Single substitutions in a nanobody against a bacterial cofactor biosynthesis protein

The target was a bacterial dinitrogenase iron-molybdenum cofactor biosynthesis domain-containing protein.

Target sequence: MKIAVASQNRKEITGHTGRCRKFWIYSIENDAIAGKEMLELPKEQSFHDSSPWEPSPLDQVQVLIAGGMGTGLARRLQQKNIQAVLTKETDPDQAVKDFLNGTLKTEPFEPHEHGHKHP

Starting nanobody, numbered sequentially along the chain: EVQLVESGGGVVQPGGSLRLSCAASGFLLKYFDMYWYRQAAGIERELIASILRSGSISYVDSVKGRFTISRDNSENTMYLQMNSLRAEDTGLYYCARSNILGLVGDEEFNYWGQGTLVTVSS

Computed backbone of the complex, before any changes:
Amino acid sequence: MKIAVASQNRKEITGHTGRCRKFWIYSIENDAIAGKEMLELPKEQSFHDSSPWEPSPLDQVQVLIAGGMGTGLARRLQQKNIQAVLTKETDPDQAVKDFLNGTLKTEPFEPHEHGHKHP
Amino acid sequence: EVQLVESGGGVVQPGGSLRLSCAASGFLLKYFDMYWYRQAAGIERELIASILRSGSISYVDSVKGRFTISRDNSENTMYLQMNSLRAEDTGLYYCARSNILGLVGDEEFNYWGQGTLVTVSS
């Protein structure tokens, strides 16, 4: 299993995922982190600048962890069988560990489209 | 491809028991929050039980103490044991997986099975 964590500054989890191009990719074996590598997308392959039907290096992951995303991005991830996880945790390593333990606290995503309810 | 297939529905007398199964494919159950919903005729679907990836379990008050949700990660299958069944338990039973972790009750981001019919009648 592979988990992506949006991390534009390579240190902390990114709060807005649509323009993020840098992701920590965690390889998971036996419910533990077995490897970690940085993936940097070309500018045209960010979620903001690409279509939902284009292949992406992120298509290899089953889970994407970020600080925030809109409902449009959540639908794109669903179409690709990528689970969306939103969190206030700022440390990518800790977020992955807490996800695997079942203890990662989650956050609601913000509506961006017509017809969504006010918070 | 994500698929959820419910089975185990049928006709049972009041006070009887049924065990529903939800066989999952295309993903590992252990990493997702999983749900049972039911829908009686003419009524919106009702969330009745949840099992979170943490192992945390919840029920709606009307089934608490009578229904037990569980999962078997080796068989990639979720279960609903239904005891002391009542006429009001009649309906279509659906399993669901949320694609947004922690987003309970938002049906837009659920994957659904086809449903299995439970009829409680004398």

The structures and binding changes described here were predicted by computation, and none was measured.

The first trial changed binder Ser98 to Pro in CDR3, which greatly improved predicted binding. The starting nanobody could not be placed on the target with any certainty, whereas the proline variant took up a defined position. Pro98 itself made no lasting contact with the target, so the benefit was probably indirect. Proline restricts backbone rotation, and it may have held the following CDR3 residues in a shape suited to binding. The substitution was carried forward.

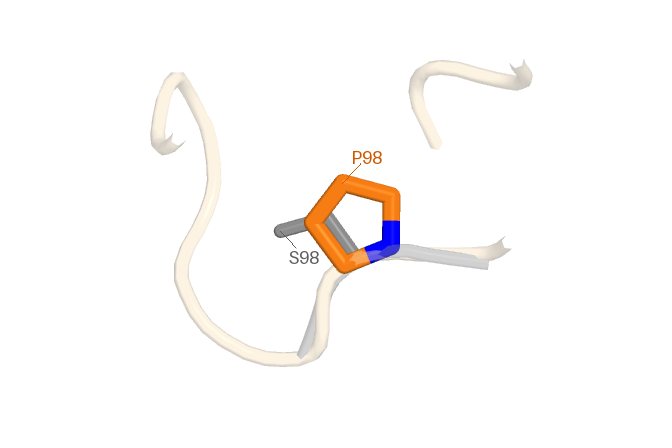
Binder Ser98 to Pro, with the old side chain in gray and the new in orange; target residues, blue in the close-ups, are too distant to appear here. Throughout, dashed lines are the polar contacts of just the one model drawn; the text counts only contacts that most of the models share.

The second trial, binder Asn99 to Ser in CDR3, was strongly unfavorable for predicted binding relative to the Pro98 design. Asn99 had rested against target Gln78, hydrogen bonded to the backbone of target Ile82 and paired its own backbone with that of target Ala84. With serine the nanobody sat differently, and the residue only grazed target Glu37. Serine is polar too, but was probably too short to reach the same partners. Asn99 stayed.

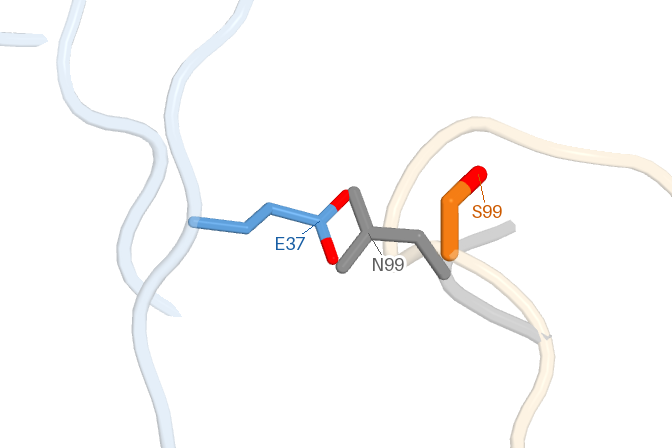
Binder Asn99 to Ser near target Glu37, with the earlier binder superimposed on the new pose.

Predicted affinity for the next variant, binder Tyr31 to His in CDR1, fell sharply. The tyrosine had lain against target Met1, Phe99 and Leu100, with a hydrogen bond to target Asp31 and another from its backbone to target Gln83. The histidine variant had no reliable placement. A smaller, more polar ring was presumably a poor match for those hydrophobic neighbors, and the substitution was dropped.

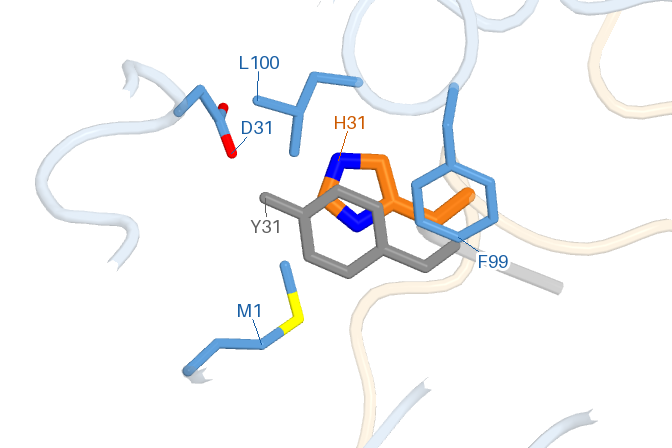
Binder Tyr31 to His, with target Met1, Asp31, Phe99 and Leu100.

Binder Asn99 to Phe, compared with the best design so far, was predicted to reduce affinity severely. No convincing complex emerged, and asparagine was retained. A phenyl ring cannot supply the hydrogen bond to the backbone of target Ile82, and its bulk may also have prevented the close approach needed for backbone pairing with target Ala84.

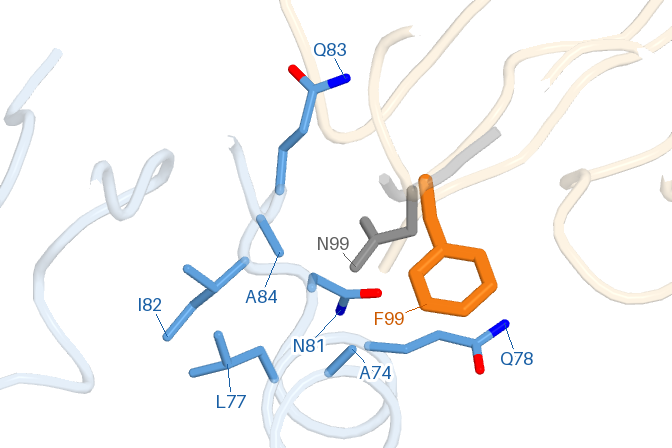
Binder Asn99 to Phe, with target residues including Gln78, Ile82 and Ala84.

The fifth trial, binder Leu101 to Ser in CDR3, registered a large drop in computed affinity. Leu101 had made a main-chain hydrogen bond with the backbone of target Ala84 while its side chain nestled against target Val85, Phe99 and Thr106. With serine the binding mode became uncertain. Serine could in principle make the same backbone bond, so the loss of hydrophobic packing was the likelier cause. Leucine was kept.

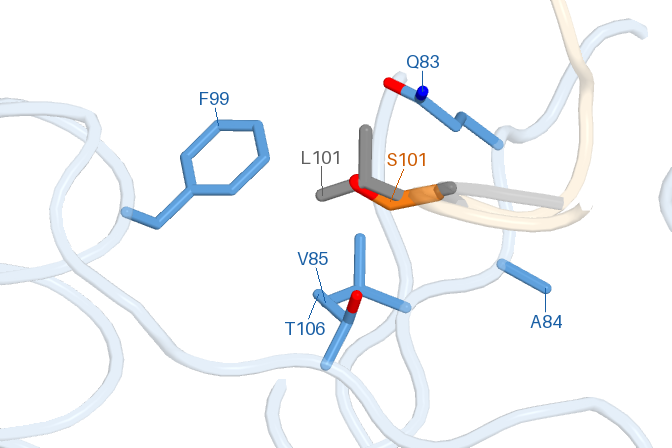
Binder Leu101 to Ser, with target Gln83, Ala84, Val85, Phe99 and Thr106.

With binder Lys30 to Ser in CDR1, modelled binding was badly impaired. Lys30 had formed a salt bridge with target Asp31, whereas the serine found no consistent partner. The substitution removed both the positive charge and the reach of the side chain, either of which could have mattered beside that carboxylate. It was not carried forward.

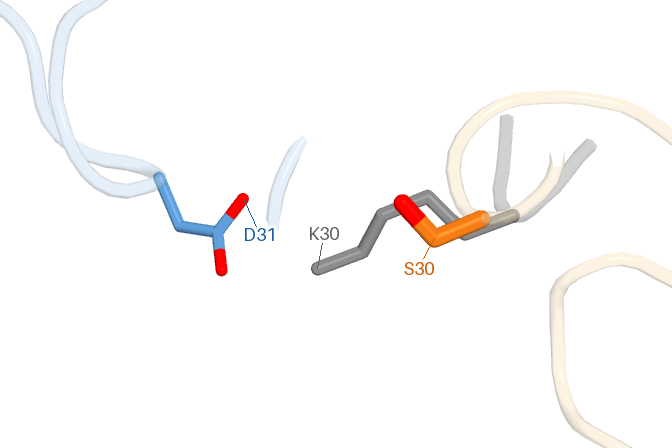
Binder Lys30 to Ser, with target Asp31.

Binder Ser54 to His in CDR2 weakened predicted binding. Both residues only brushed target Gly102, so the local contacts did not explain the result. Elsewhere, however, the backbone of binder Tyr31 lost its hydrogen bond to target Gln83, which suggested that the larger side chain had shifted the seating of CDR1. The design with Pro98 alone remained the best so far.

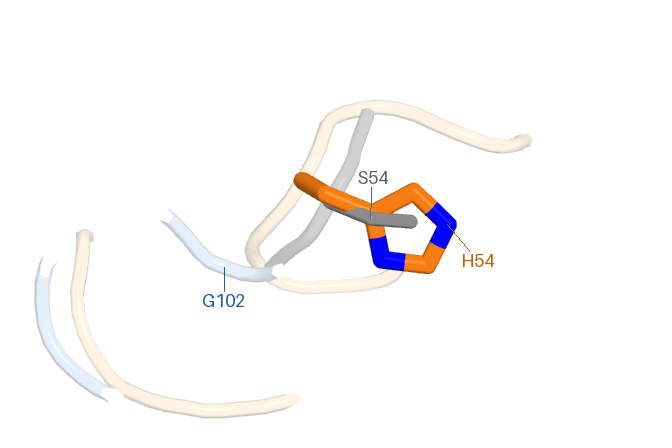
Binder Ser54 to His, with target Gly102.

In the eighth trial, binder Gly26 to Asn in CDR1, the predicted effect on binding was highly unfavorable. The glycine backbone had hydrogen bonded to target Asn81, and the variant could not be positioned with confidence. That bond needs no side chain, so the contact alone did not account for the loss. Glycine may have allowed a loop conformation or a tight fit that asparagine could not, and it stayed in place.

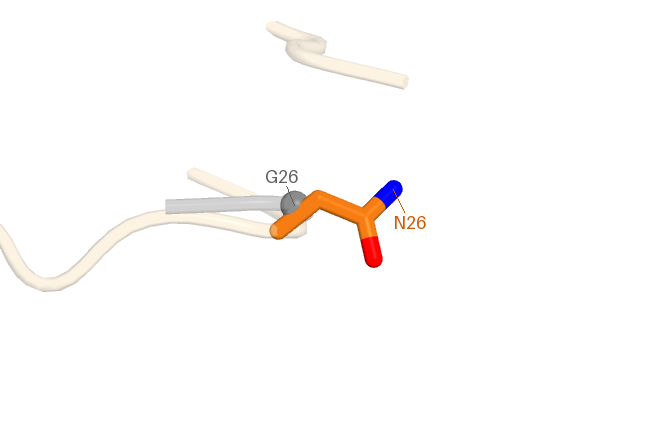
Binder Gly26 to Asn, with no target residue near enough to be drawn.

Predicted affinity for the binder Asn99 to Gln variant went down steeply, and no dependable arrangement on the target was found. Glutamine keeps the amide and adds just a methylene. Taken with serine and phenylalanine, this suggested that the position needed an amide at a particular distance from the main chain, able to reach the backbone of target Ile82 without disturbing the pairing with target Ala84. Asn99 was again retained.

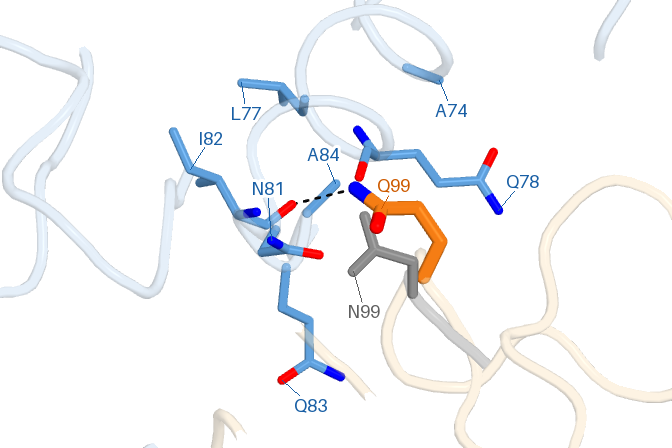
Binder Asn99 to Gln, with target residues including Gln78, Asn81, Ile82 and Ala84.

Binder Tyr31 to Lys was predicted to reduce affinity greatly against the best design so far. The variant lacked a well-defined binding mode and was set aside. A lysine might seem a natural partner for target Asp31, but the tyrosine had also covered target Met1, Phe99 and Leu100. The cost of putting a charge among those nonpolar side chains probably outweighed any attraction to the aspartate.

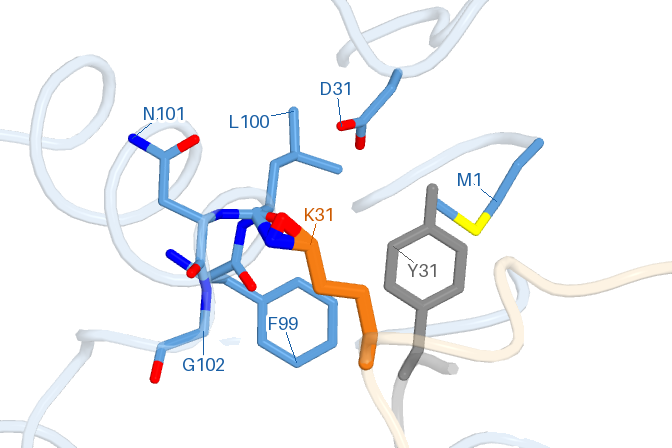
Binder Tyr31 to Lys, with target residues including Met1, Asp31, Phe99 and Leu100.

The eleventh trial, binder Phe32 to Tyr in CDR1, registered a gain in computed affinity. Both rings leaned on target Gln83, and no new hydrogen bond appeared, so the contacts left the gain unexplained. The hydroxyl may simply have suited a polar or partly exposed setting while the ring kept its packing. Tyr32 joined Pro98 in the best design so far.

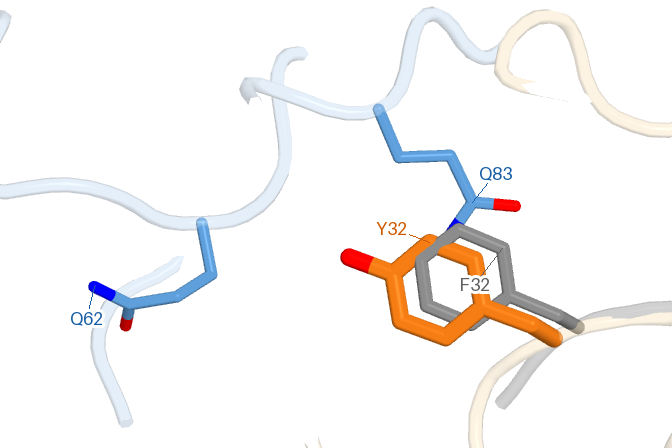
Binder Phe32 to Tyr, with target Gln62 and Gln83.

On that background, predicted binding with binder Ile100 to Phe in CDR3 was severely impaired. Ile100 had sat against target Phe109, and the variant gave no trustworthy complex. Since both side chains are hydrophobic, size or shape was the probable problem. A rigid ring here could have disturbed the flanking binder residues Asn99 and Leu101, both paired with the target backbone. Isoleucine was kept.

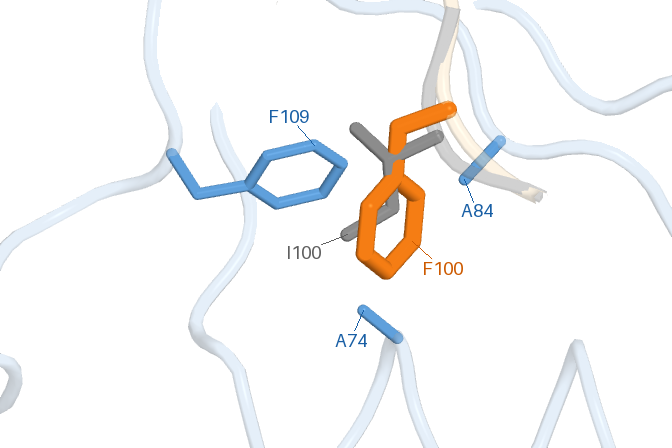
Binder Ile100 to Phe, with target Ala74, Ala84 and Phe109.

Binder Tyr31 to Lys, now tried alongside Tyr32, again greatly weakened predicted binding. In this background Tyr31 had touched target Met1 and Phe99 and kept its hydrogen bonds to target Asp31 and Gln83. Lysine once more left the nanobody's position unresolved and was rejected. The neighboring substitution had apparently made the site no more welcoming to a charge.

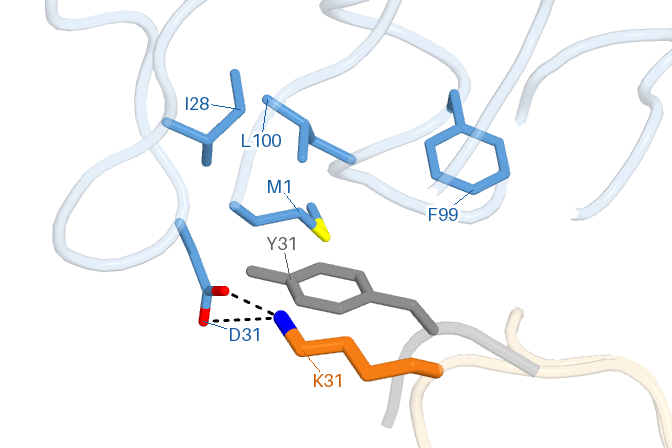
Binder Tyr31 to Lys, with target Met1, Ile28, Asp31, Phe99 and Leu100.

The fourteenth trial, binder Phe109 to Gln in CDR3, was very unfavorable for modelled binding. The binder's ring had fitted against target Ala74, Arg75 and the target's own Phe109, and without it no credible placement remained. A flexible, polar glutamine probably could not replace a broad nonpolar face lying against a helix and another aromatic ring. The phenylalanine stayed.

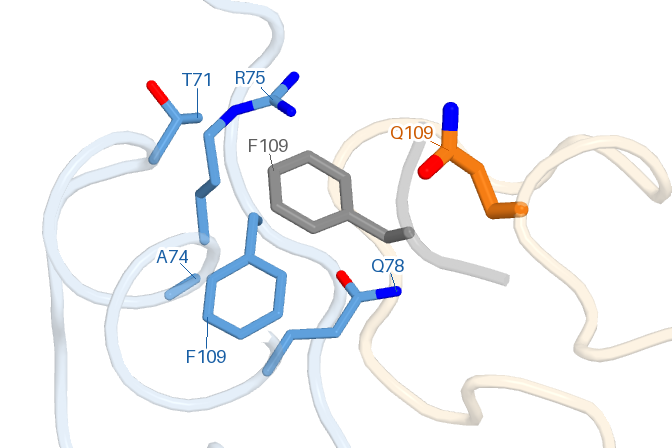
Binder Phe109 to Gln, with target Thr71, Ala74, Arg75, Gln78 and Phe109.

Predicted affinity for the binder Tyr111 to Ile variant, at the end of CDR3, stayed about the same. Tyr111 had lain along target Gln78 and hydrogen bonded to its backbone, whereas isoleucine made only glancing contact with target Gln78 and Asn81. The backbone bond from binder Gly26 to target Asn81 disappeared as well. These interactions seemed to contribute little net affinity, perhaps because water could satisfy the same groups. With no gain, the substitution was not adopted.

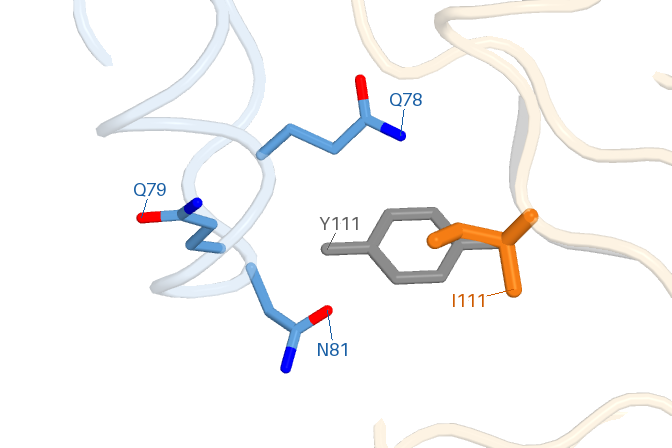
Binder Tyr111 to Ile, with target Gln78, Gln79 and Asn81.

Binder Tyr31 to Ile, compared with the best design so far, was predicted to enhance affinity. Isoleucine kept the packing against target Met1 and the backbone hydrogen bond to target Gln83, but gave up the contact with target Phe99 and the hydrogen bond to target Asp31. Over in CDR3, binder Glu108 gained packing against target Arg75. Set beside histidine and lysine, the result suggested that hydrophobic character mattered more at this position than a ring or a partner for the aspartate. A small resettling of the nanobody may also have helped. Ile31 was kept.

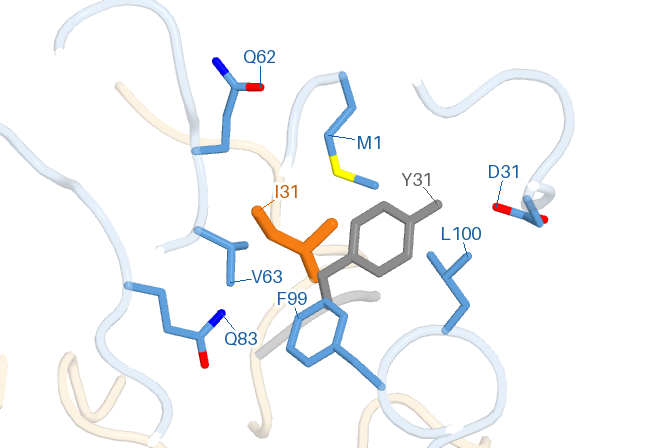
Binder Tyr31 to Ile, with target residues including Met1, Asp31, Gln83 and Phe99.

The best design overall combined Ser98 to Pro, Phe32 to Tyr and Tyr31 to Ile. It was predicted to bind far better than the starting nanobody, and its interface was modelled with confidence.

Final nanobody sequence: EVQLVESGGGVVQPGGSLRLSCAASGFLLKIYDMYWYRQAAGIERELIASILRSGSISYVDSVKGRFTISRDNSENTMYLQMNSLRAEDTGLYYCARPNILGLVGDEEFNYWGQGTLVTVSS

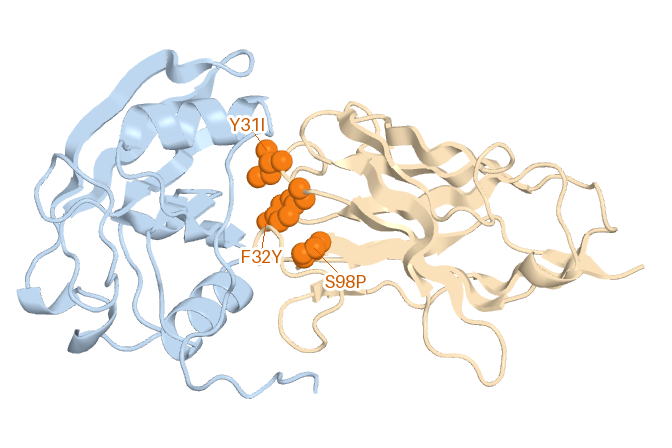
The whole final complex, with the target in pale blue, the binder in pale orange and the side chains that differ from the start as orange spheres.

Against this target, the predictions favored a CDR3 that paired with the strand at target Ala84 and covered the hydrophobic surface around it. On the binder, that meant proline at 98, probably to shape the loop, and the short amide of asparagine at 99 to reach the backbone of target Ile82. It also meant branched aliphatic side chains at 100 and 101, the first against target Ala84 and Phe109 and the second against target Val85, Phe99 and Thr106. An aromatic ring at binder 109 met target Ala74, Arg75 and Phe109. In CDR1 the predictions favored glycine at 26, lysine at 30 opposite target Asp31, a hydrophobic residue at 31 against target Met1, with isoleucine the best of those tried, and tyrosine at 32 against target Gln83.

The final model also had binder Glu108 in a salt bridge with target Arg75, binder Arg53 on target Phe99, binder Leu103 on target Phe109, and binder Val2 and Arg97 at target Asn81, although no trial tested those positions. Binder position 111 tolerated isoleucine. The substitutions the predictions argued against were a change of side-chain length at binder 99, polar or charged replacements at 31, 101 or 109, loss of the lysine at 30, and added bulk at 26, 54 or 100.